An antibody Fv against a DUF5678 domain protein

How does an antibody grip a surface that is oily in one place and charged right beside it? That is the problem at this site on a DUF5678 domain-containing protein from the Microgenomates group. Leucines, valines and isoleucines invite nonpolar cover, while the neighboring aspartates need water or a hydrogen-bonding partner. Every structure and binding effect here is a prediction, and nothing has been measured.

The target: MLIRVITMKDNTDKLIDKLLSGKAAKKYQGKQVVIIAGKAHILPDNDKASVELVNKLEKKYPKQIPHLLFVPRPETYIL

The starting Fv: VH: EVQLVESGGGLVQPGGSLRLSCAASGFTVRGYVIHWVRQAPGKGLEWVAATFQLFSLTTYADSVKGRFTISADTSKNTAYLQMNSLRAEDTAVYYCARSSGEGNNHMGYWGQGTLVTVSS VL: DIQMTQSPSSLSASVGDRVTITCRASQSISYLLAWYQQKPGKAPKLLIYSASYLASGVPSRFSGSRSGTDFTLTISSLQPEDFATYYCQQSRYGYTFGQGTKVEIK

This is the structural model for those sequences.
């Protein structure tokens, strides 16, 4: 059990909670997002650019697991 | 129109091998998460494996690790499940599924399934 | 290893009833939960994603909610076409389905 592992898990969950709660900041709405090292990065609408960004982030954080997430627009939120 | 069509199911003896295919149309397999999900007769759904070819990401259920391999041939727009060392408990209908959009947390499109029977 | 426990395993209800199905995760999965409907001989159909977002083409009588590790699917007024088996599925740590809840005609 490592404190850093628990801390990174908590930050990732809090970020996912914020993005999926229906209260995500407008810049994330309707975007695909990669979460790594407790930070959210908007993927561009271009496959080549998205792969380049993810590769850059994996090199910067080589022991971190990237999480891919789509942030829904508020009009699709029911409750 | 998004479609997924599984094929390659059949009867196989324990210890045998079988390769399932998931032919996709209406989208490019490389850009979406492709899943295999199975359902034993009269039982619930069990996730088996997933691949996201664009990012070279592949994951497996513990029950199939080391025996099953998920892959894709992007030129044929087809995903595969290679199943080795088959056991009776692998008997199931096997579905392939695609994520709803380029999002990757849920399975919005499903094929009709292909039956695999592992029996002596 | 994430366990997803659905309750009840089955229920009987009448057309027009409010139906509630619960899914409990063995640990936090954030909002990364989906609900599926399956009819006999058919592939599953996505109803709810990210705990509370309605999938395209799904009637608004379906809704989902989260309280901690407890997730609820609600059908506000059951229709004849809603008699089916319902599955939850987590996607925070791999992919795990609940065991299913069969909704039957009373």

Numbering is sequential along each chain. Antibody residues carry the label heavy or light, and unlabelled residues are the target's. At the start, heavy CDR-H2 covers Val51, Val54 and Leu68, while the light chain meets the helix bearing Asp13, Ile16, Asp17 and Leu20. Each mutant is compared with the baseline, the best design up to that point.

Mutant 1. We put methionine in place of heavy Leu57 (CDR-H2), leucine in place of light Tyr31 (CDR-L1) and tyrosine in place of light Arg92 (CDR-L3). Predicted binding is greatly improved, and this becomes the baseline. Light Tyr92 trades a salt bridge to Asp13 for a hydrogen bond and reaches His67, though it leaves Ile16. Light Leu31 adds Ser21 to its contacts with Asp17 and Leu20, and heavy Met57 settles against Leu68, which the leucine only grazed. The pose also shifts, giving light Ser28 and light Ser30 hydrogen bonds to Asp13, so no single mutation can claim the gain.

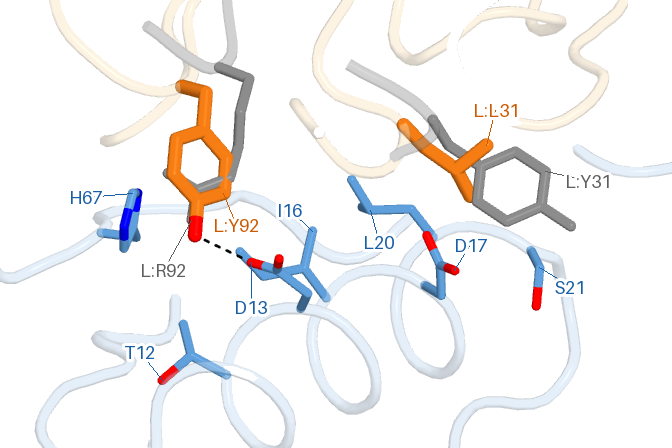
Tyrosine in place of light Arg92 and leucine in place of light Tyr31, near Asp13, Asp17, Leu20 and His67, with old side chains gray, new ones orange and target residues blue. The close-ups each come from a single predicted structure, whose polar contacts are dashed; the description keeps to bonds found in a majority of the models.

Mutant 2. With valine in place of light Leu32 (CDR-L1) and glutamine in place of light Ser50 (CDR-L2), the design scores far below the baseline. The leucine rests on Ile16 and Leu69, whereas the shorter valine only brushes Ile16 and Leu20. The glutamine gains contact with Leu20, but light Tyr92 no longer lies against Asp13. Lost nonpolar contact is a plausible cost.

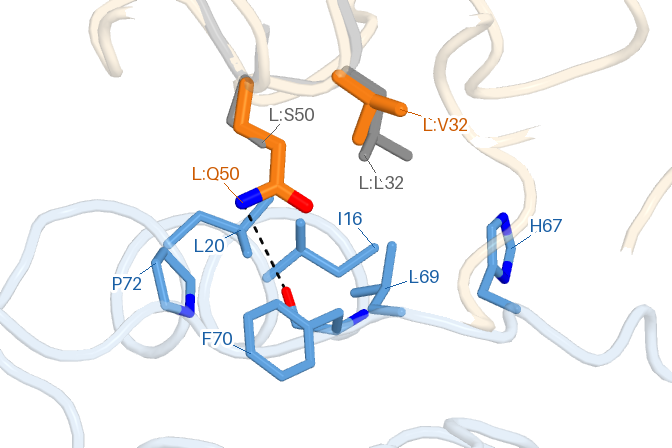
Valine in place of light Leu32 and glutamine in place of light Ser50, near Ile16, Leu20 and Leu69.

Mutant 3. Next come histidine in place of heavy Asn104 (CDR-H3), methionine in place of light Ser30 and histidine in place of light Tyr49 (framework). The calculation strongly disfavors them and yields no reliable complex. Of the old residues, only light Ser30 is closely engaged, touching Ile16 and hydrogen bonding to Asp13 and Asp17. Methionine may be too large there.

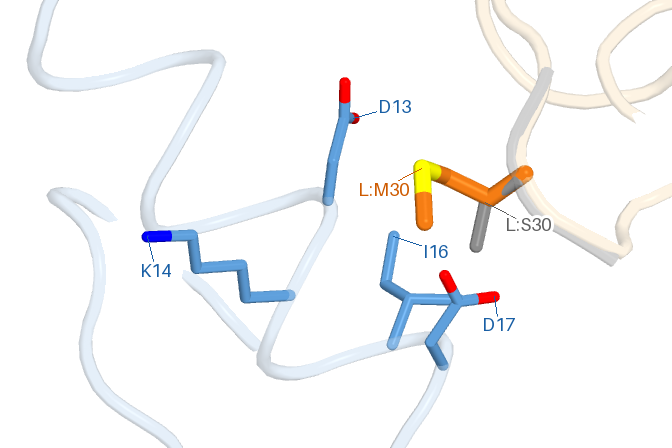
Methionine in place of light Ser30, beside Asp13, Ile16 and Asp17.

Mutant 4. Leucine in place of heavy Phe52 (CDR-H2) and arginine in place of heavy Gly101 (CDR-H3) leave predicted binding essentially unchanged, so the baseline stays. Heavy position 52 loses most of its contact with Leu68, and the arginine merely skims Phe70. New contacts elsewhere, with Leu43, Pro66 and His67, may compensate.

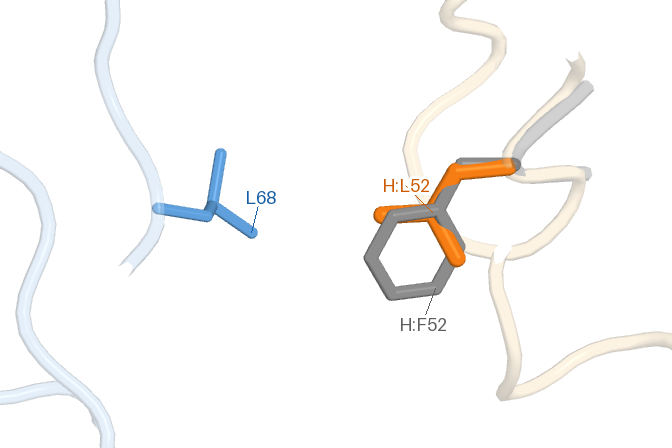
Leucine in place of heavy Phe52, next to Leu68.

Mutant 5. Now take threonine in place of light Ser28 (CDR-L1), asparagine in place of light Leu32 and glutamate in place of light Tyr53 (CDR-L2). This mutant badly underperforms in silico, and its placement is uncertain. Light Tyr53 normally lies against Leu20, Pro72 and Tyr77 and donates a hydrogen bond to the Leu20 backbone. Glutamate offers neither ring nor donor, and asparagine seems a poor partner for Ile16.

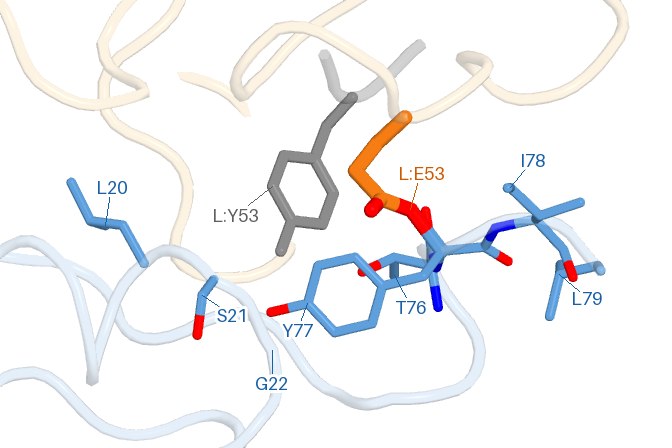
Glutamate in place of light Tyr53, near Leu20, Thr76 and Tyr77.

Mutant 6. Glutamine in place of heavy Asn104, together with glutamine in place of light Ser50, scores below the baseline. Light Gln50 improves on the serine's faint contact with Leu20 and hydrogen bonds to the Phe70 backbone, while heavy Gln104 loses a marginal contact with Leu68. These contacts do not readily explain the decline.

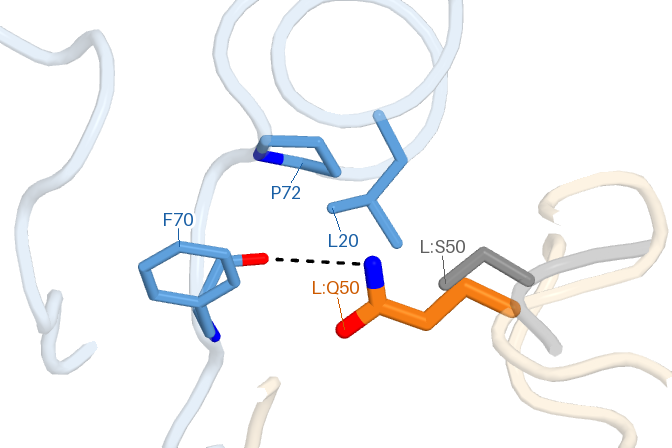
Glutamine in place of light Ser50, with Leu20, Phe70 and Pro72.

Mutant 7. Here we have phenylalanine in place of heavy Leu54 (CDR-H2) and arginine in place of light Ser28. Predicted binding is sharply reduced. The phenylalanine meets Asp47 and Val51, just as the leucine does. The arginine turns a hydrogen bond with Asp13 into a salt bridge, but it approaches the like-charged Lys14, and light Tyr92 loses its own bond to Asp13. The bridge may cost more than it returns.

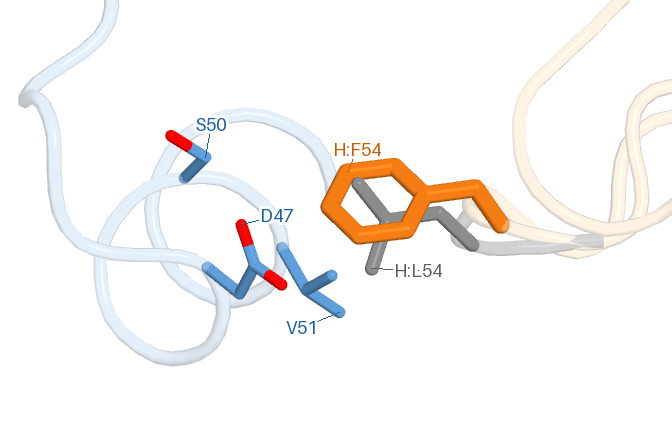
Phenylalanine in place of heavy Leu54, beside Asp47, Ser50 and Val51.

Mutant 8. This one combines methionine in place of heavy Leu54, tryptophan in place of heavy Asn104, asparagine in place of light Leu32 and glutamine in place of light Tyr49. It is disfavored by the calculation. The tryptophan spreads across Gln32, Leu43, Leu68 and Leu69, and the glutamine reaches Ile78. However, heavy Met54 gives up Val51, and light Asn32 only grazes Ile16 and Leu69. Those losses may outweigh the added surface.

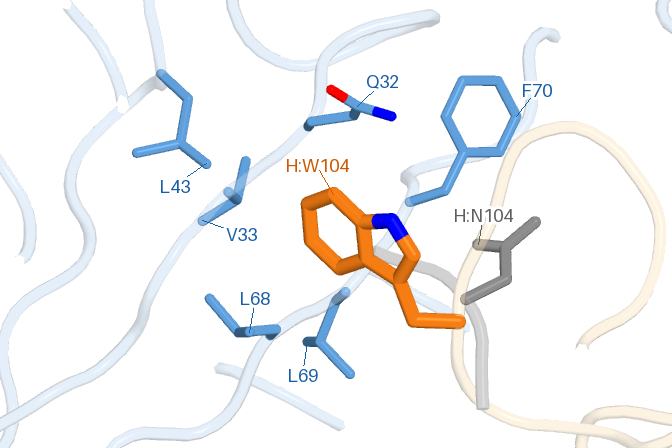
Tryptophan in place of heavy Asn104, among Gln32, Leu43, Leu68 and Leu69.

Mutant 9. We pair tryptophan in place of heavy Asn104 with phenylalanine in place of light Tyr53, and the design underperforms in silico. The tryptophan again makes broad contact. The phenylalanine keeps Leu20, Pro72 and Tyr77 but cannot hydrogen bond to the Leu20 backbone, and light Leu31 slips off Ser21. The missing hydroxyl is one suspect, and the tryptophan's bulk is another.

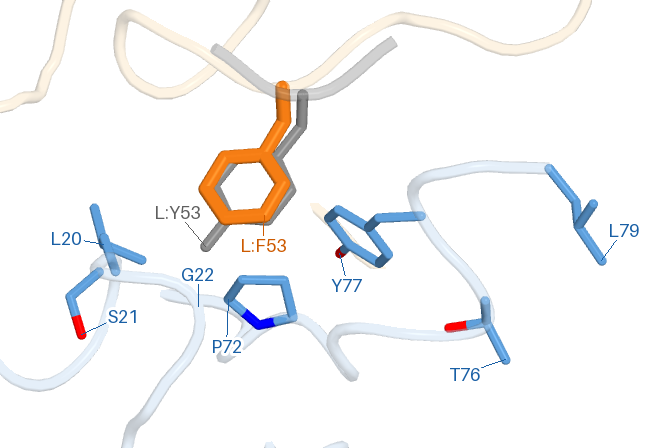
Phenylalanine in place of light Tyr53, near Leu20, Pro72 and Tyr77.

Mutant 10. Consider phenylalanine in place of heavy Glu102 (CDR-H3), alanine in place of light Ser52 (CDR-L2) and phenylalanine in place of light Tyr53. The result scores far below the baseline. Heavy Phe102 finds Gln32, Leu43 and Leu68, where the glutamate only brushed Phe70, and light position 52 stays clear of the target. Light Phe53 loses Leu20 and Pro72 along with the hydrogen bond, which suggests that the hydroxyl helps hold the ring in position.

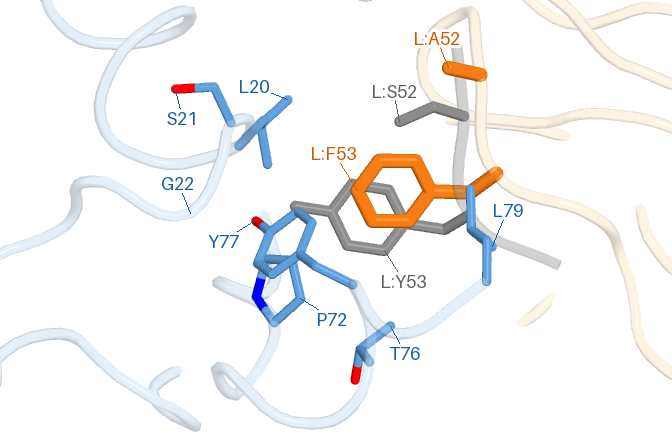
Phenylalanine in place of light Tyr53 and alanine in place of light Ser52, near Leu20, Thr76 and Tyr77.

Mutant 11. With tyrosine in place of heavy Phe55 (CDR-H2), arginine in place of heavy Glu102 and tyrosine in place of light Leu31, predicted binding is much reduced. Heavy Tyr55 keeps the ring's contacts and adds a hydrogen bond to Ser50, heavy Arg102 pairs with Asp47, and light Tyr31 meets the same residues as the leucine. Yet light Ser28 and light Ser30 lose their bonds to Asp13, so the trouble may be a disturbed CDR-L1.

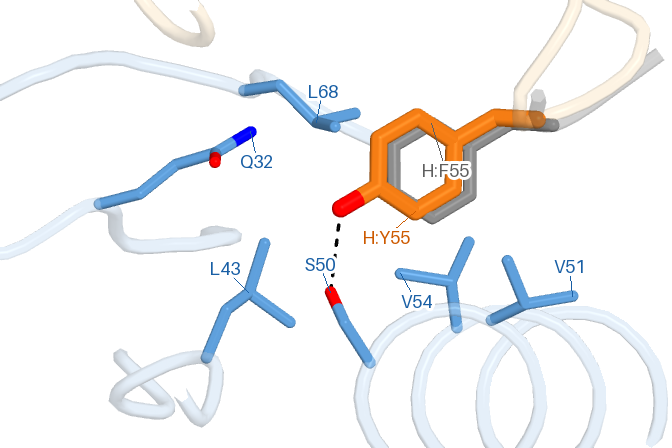
Tyrosine in place of heavy Phe55, with Ser50, Val51, Val54 and Leu68.

Mutant 12. Proline in place of heavy Phe55, aspartate in place of heavy Glu102 and glycine in place of light Tyr93 (CDR-L3) are heavily disfavored by the calculation. No dependable binding arrangement emerges. Two rings are gone, one from Val51, Val54 and Leu68 and the other from Ile65, probably leaving too little nonpolar cover.

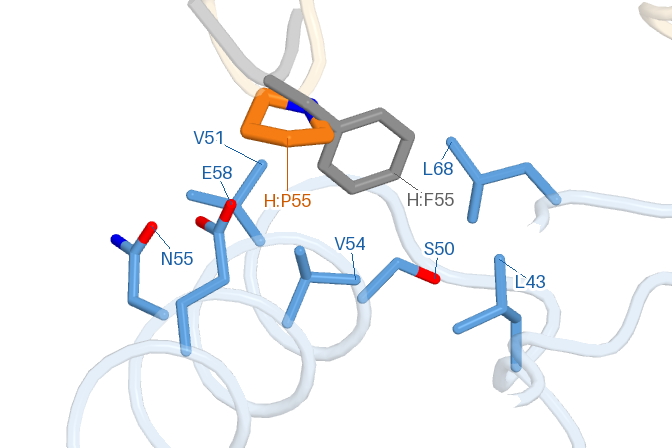
Proline in place of heavy Phe55, overlaid on the baseline's pose near Val51, Val54 and Leu68.

Mutant 13. We try asparagine in place of heavy Phe55, glutamate in place of heavy Gly103 (CDR-H3), glycine in place of light Ser50 and valine in place of light Leu54 (CDR-L2). The design scores far below the baseline, and its position is unresolved. The last three sites have little or no target contact, so suspicion falls on the small polar amide replacing a ring on a hydrophobic patch.

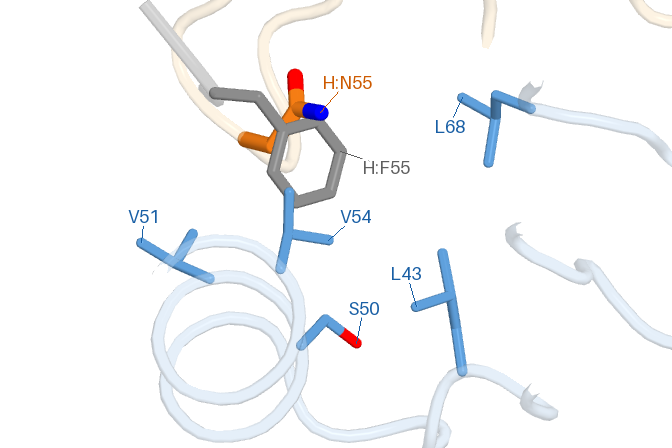
Asparagine in place of heavy Phe55, near Val51, Val54 and Leu68.

Mutant 14. Asparagine in place of heavy Phe55 now comes with tryptophan in place of light Ser52 and histidine in place of light Tyr92. This also underperforms severely in silico, without a trustworthy pose. Besides the loss of the heavy-chain ring, histidine may be too short to span Asp13 and His67 as the tyrosine does.

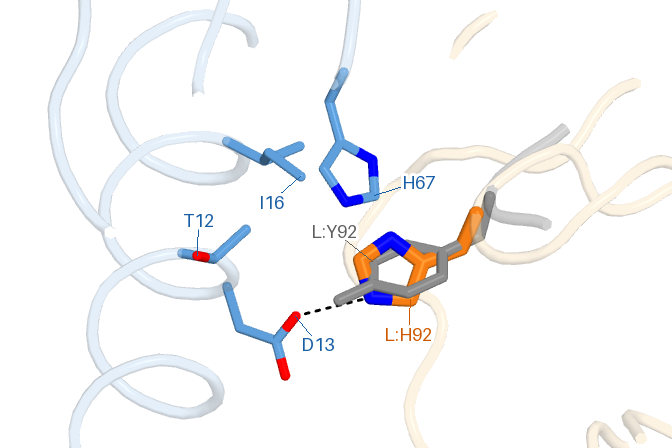
Histidine in place of light Tyr92, near Asp13, Ile16 and His67.

Mutant 15. Take leucine in place of heavy Phe55, arginine in place of light Ser30 and proline in place of light Tyr53. Predicted binding is greatly reduced, and the Fv finds no convincing seat. Rings leave both the Val54 patch and Leu20, while a long side chain enters the close quarters beside Ile16. Any of these could be responsible.

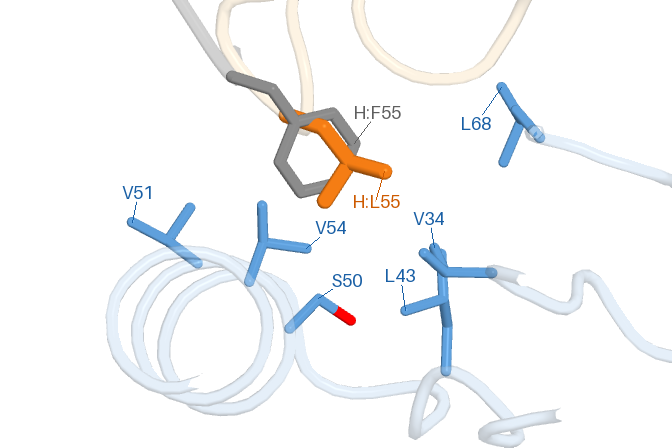
Leucine in place of heavy Phe55, among Val51, Val54 and Leu68.

Mutant 16. With histidine in place of heavy Phe52 and tyrosine in place of heavy Phe55, the design outperforms the baseline in silico and replaces it. The histidine retains little contact with Leu68, while heavy Met57 gains Pro66. The tyrosine preserves the ring's contacts and hydrogen bonds to Ser50. Mutant 4 shows similar changes at heavy 52 and 57 without a gain, which points toward the hydroxyl. The same tyrosine appears in mutant 11, so that loss probably stems from its companions.

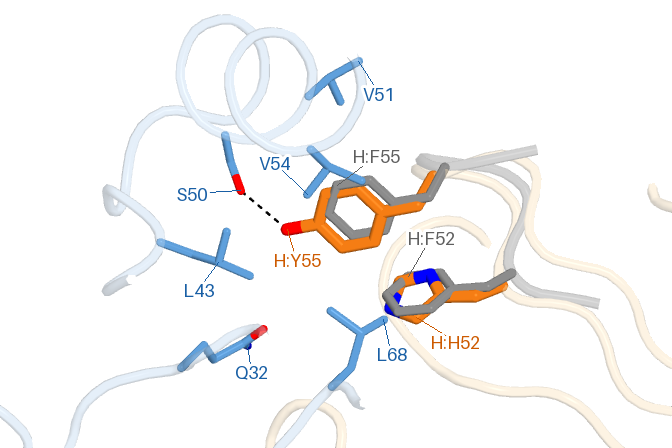
Tyrosine in place of heavy Phe55 and histidine in place of heavy Phe52, near Ser50, Val54 and Leu68.

Mutant 17. We put glycine in place of heavy Ser100, aspartate in place of heavy Gly101 and leucine in place of heavy Asn104, all in CDR-H3, plus alanine in place of light Ser30. The calculation favors this mutant, and all four mutations are kept. Heavy positions 100 and 101 remain off the target, while heavy Leu104 gains a nonpolar contact with Leu68. Light Ala30 gives up the serine's hydrogen bonds yet stays against Asp13 and Ile16, and light Tyr92 now reaches Ile16. Small size may therefore matter more than a hydroxyl at light 30.

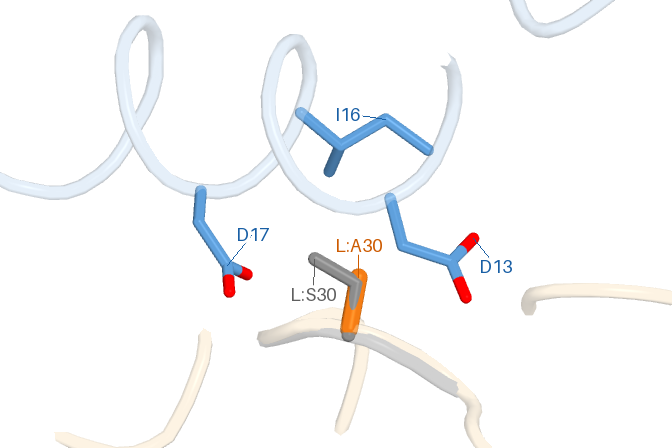
Alanine in place of light Ser30, beside Asp13, Ile16 and Asp17.

The best design overall carries the mutations of mutants 1, 16 and 17. It scores far above the starting Fv, and its interface is predicted with confidence.

Its sequence: VH: EVQLVESGGGLVQPGGSLRLSCAASGFTVRGYVIHWVRQAPGKGLEWVAATHQLYSMTTYADSVKGRFTISADTSKNTAYLQMNSLRAEDTAVYYCARSGDEGLNHMGYWGQGTLVTVSS VL: DIQMTQSPSSLSASVGDRVTITCRASQSIALLLAWYQQKPGKAPKLLIYSASYLASGVPSRFSGSRSGTDFTLTISSLQPEDFATYYCQQSYYGYTFGQGTKVEIK

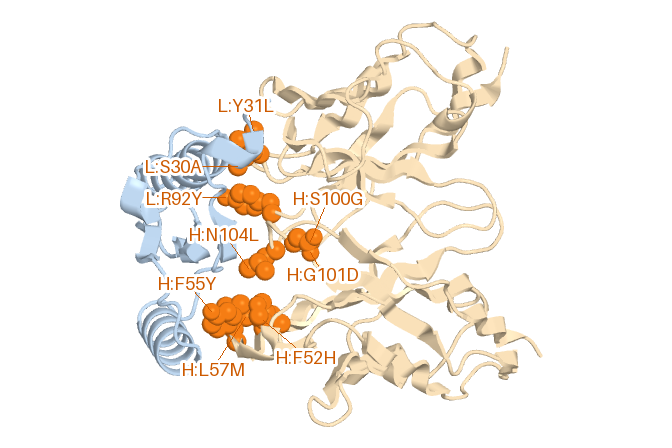
The whole final complex, with the target pale blue, the Fv pale orange and side chains that differ from the start as orange spheres.

So what does this target want? Mutations always come in groups here, so the preferences at single positions are inferences. On the heavy side, the predictions favor an aromatic ring at 55 over Val51, Val54 and Leu68, preferably tyrosine with its bond to Ser50. Around it they favor medium-sized nonpolar side chains: heavy Leu54 on Val51, and heavy Met57 and heavy Leu104 on Leu68. Heavy Glu102 stays, finally hydrogen bonding to Thr76.

On the light side, they favor a small residue at 30 and leucines at 31 and 32 along the helix bearing Ile16 and Leu20. Light Tyr53 supplies both a ring and a bond to the Leu20 backbone, and light Tyr93 covers Ile65. Asp13 takes neutral hydrogen bonds from light Ser28 and light Tyr92, while light Arg66 keeps its salt bridge with Asp17.

The predictions argue against removing the ring at heavy 55, the hydroxyl at light 53 or the leucine at light 32, and against bulk at light 30. They also caution against adding an arginine for a salt bridge, or a large ring for extra contact, when existing interactions are lost along the way.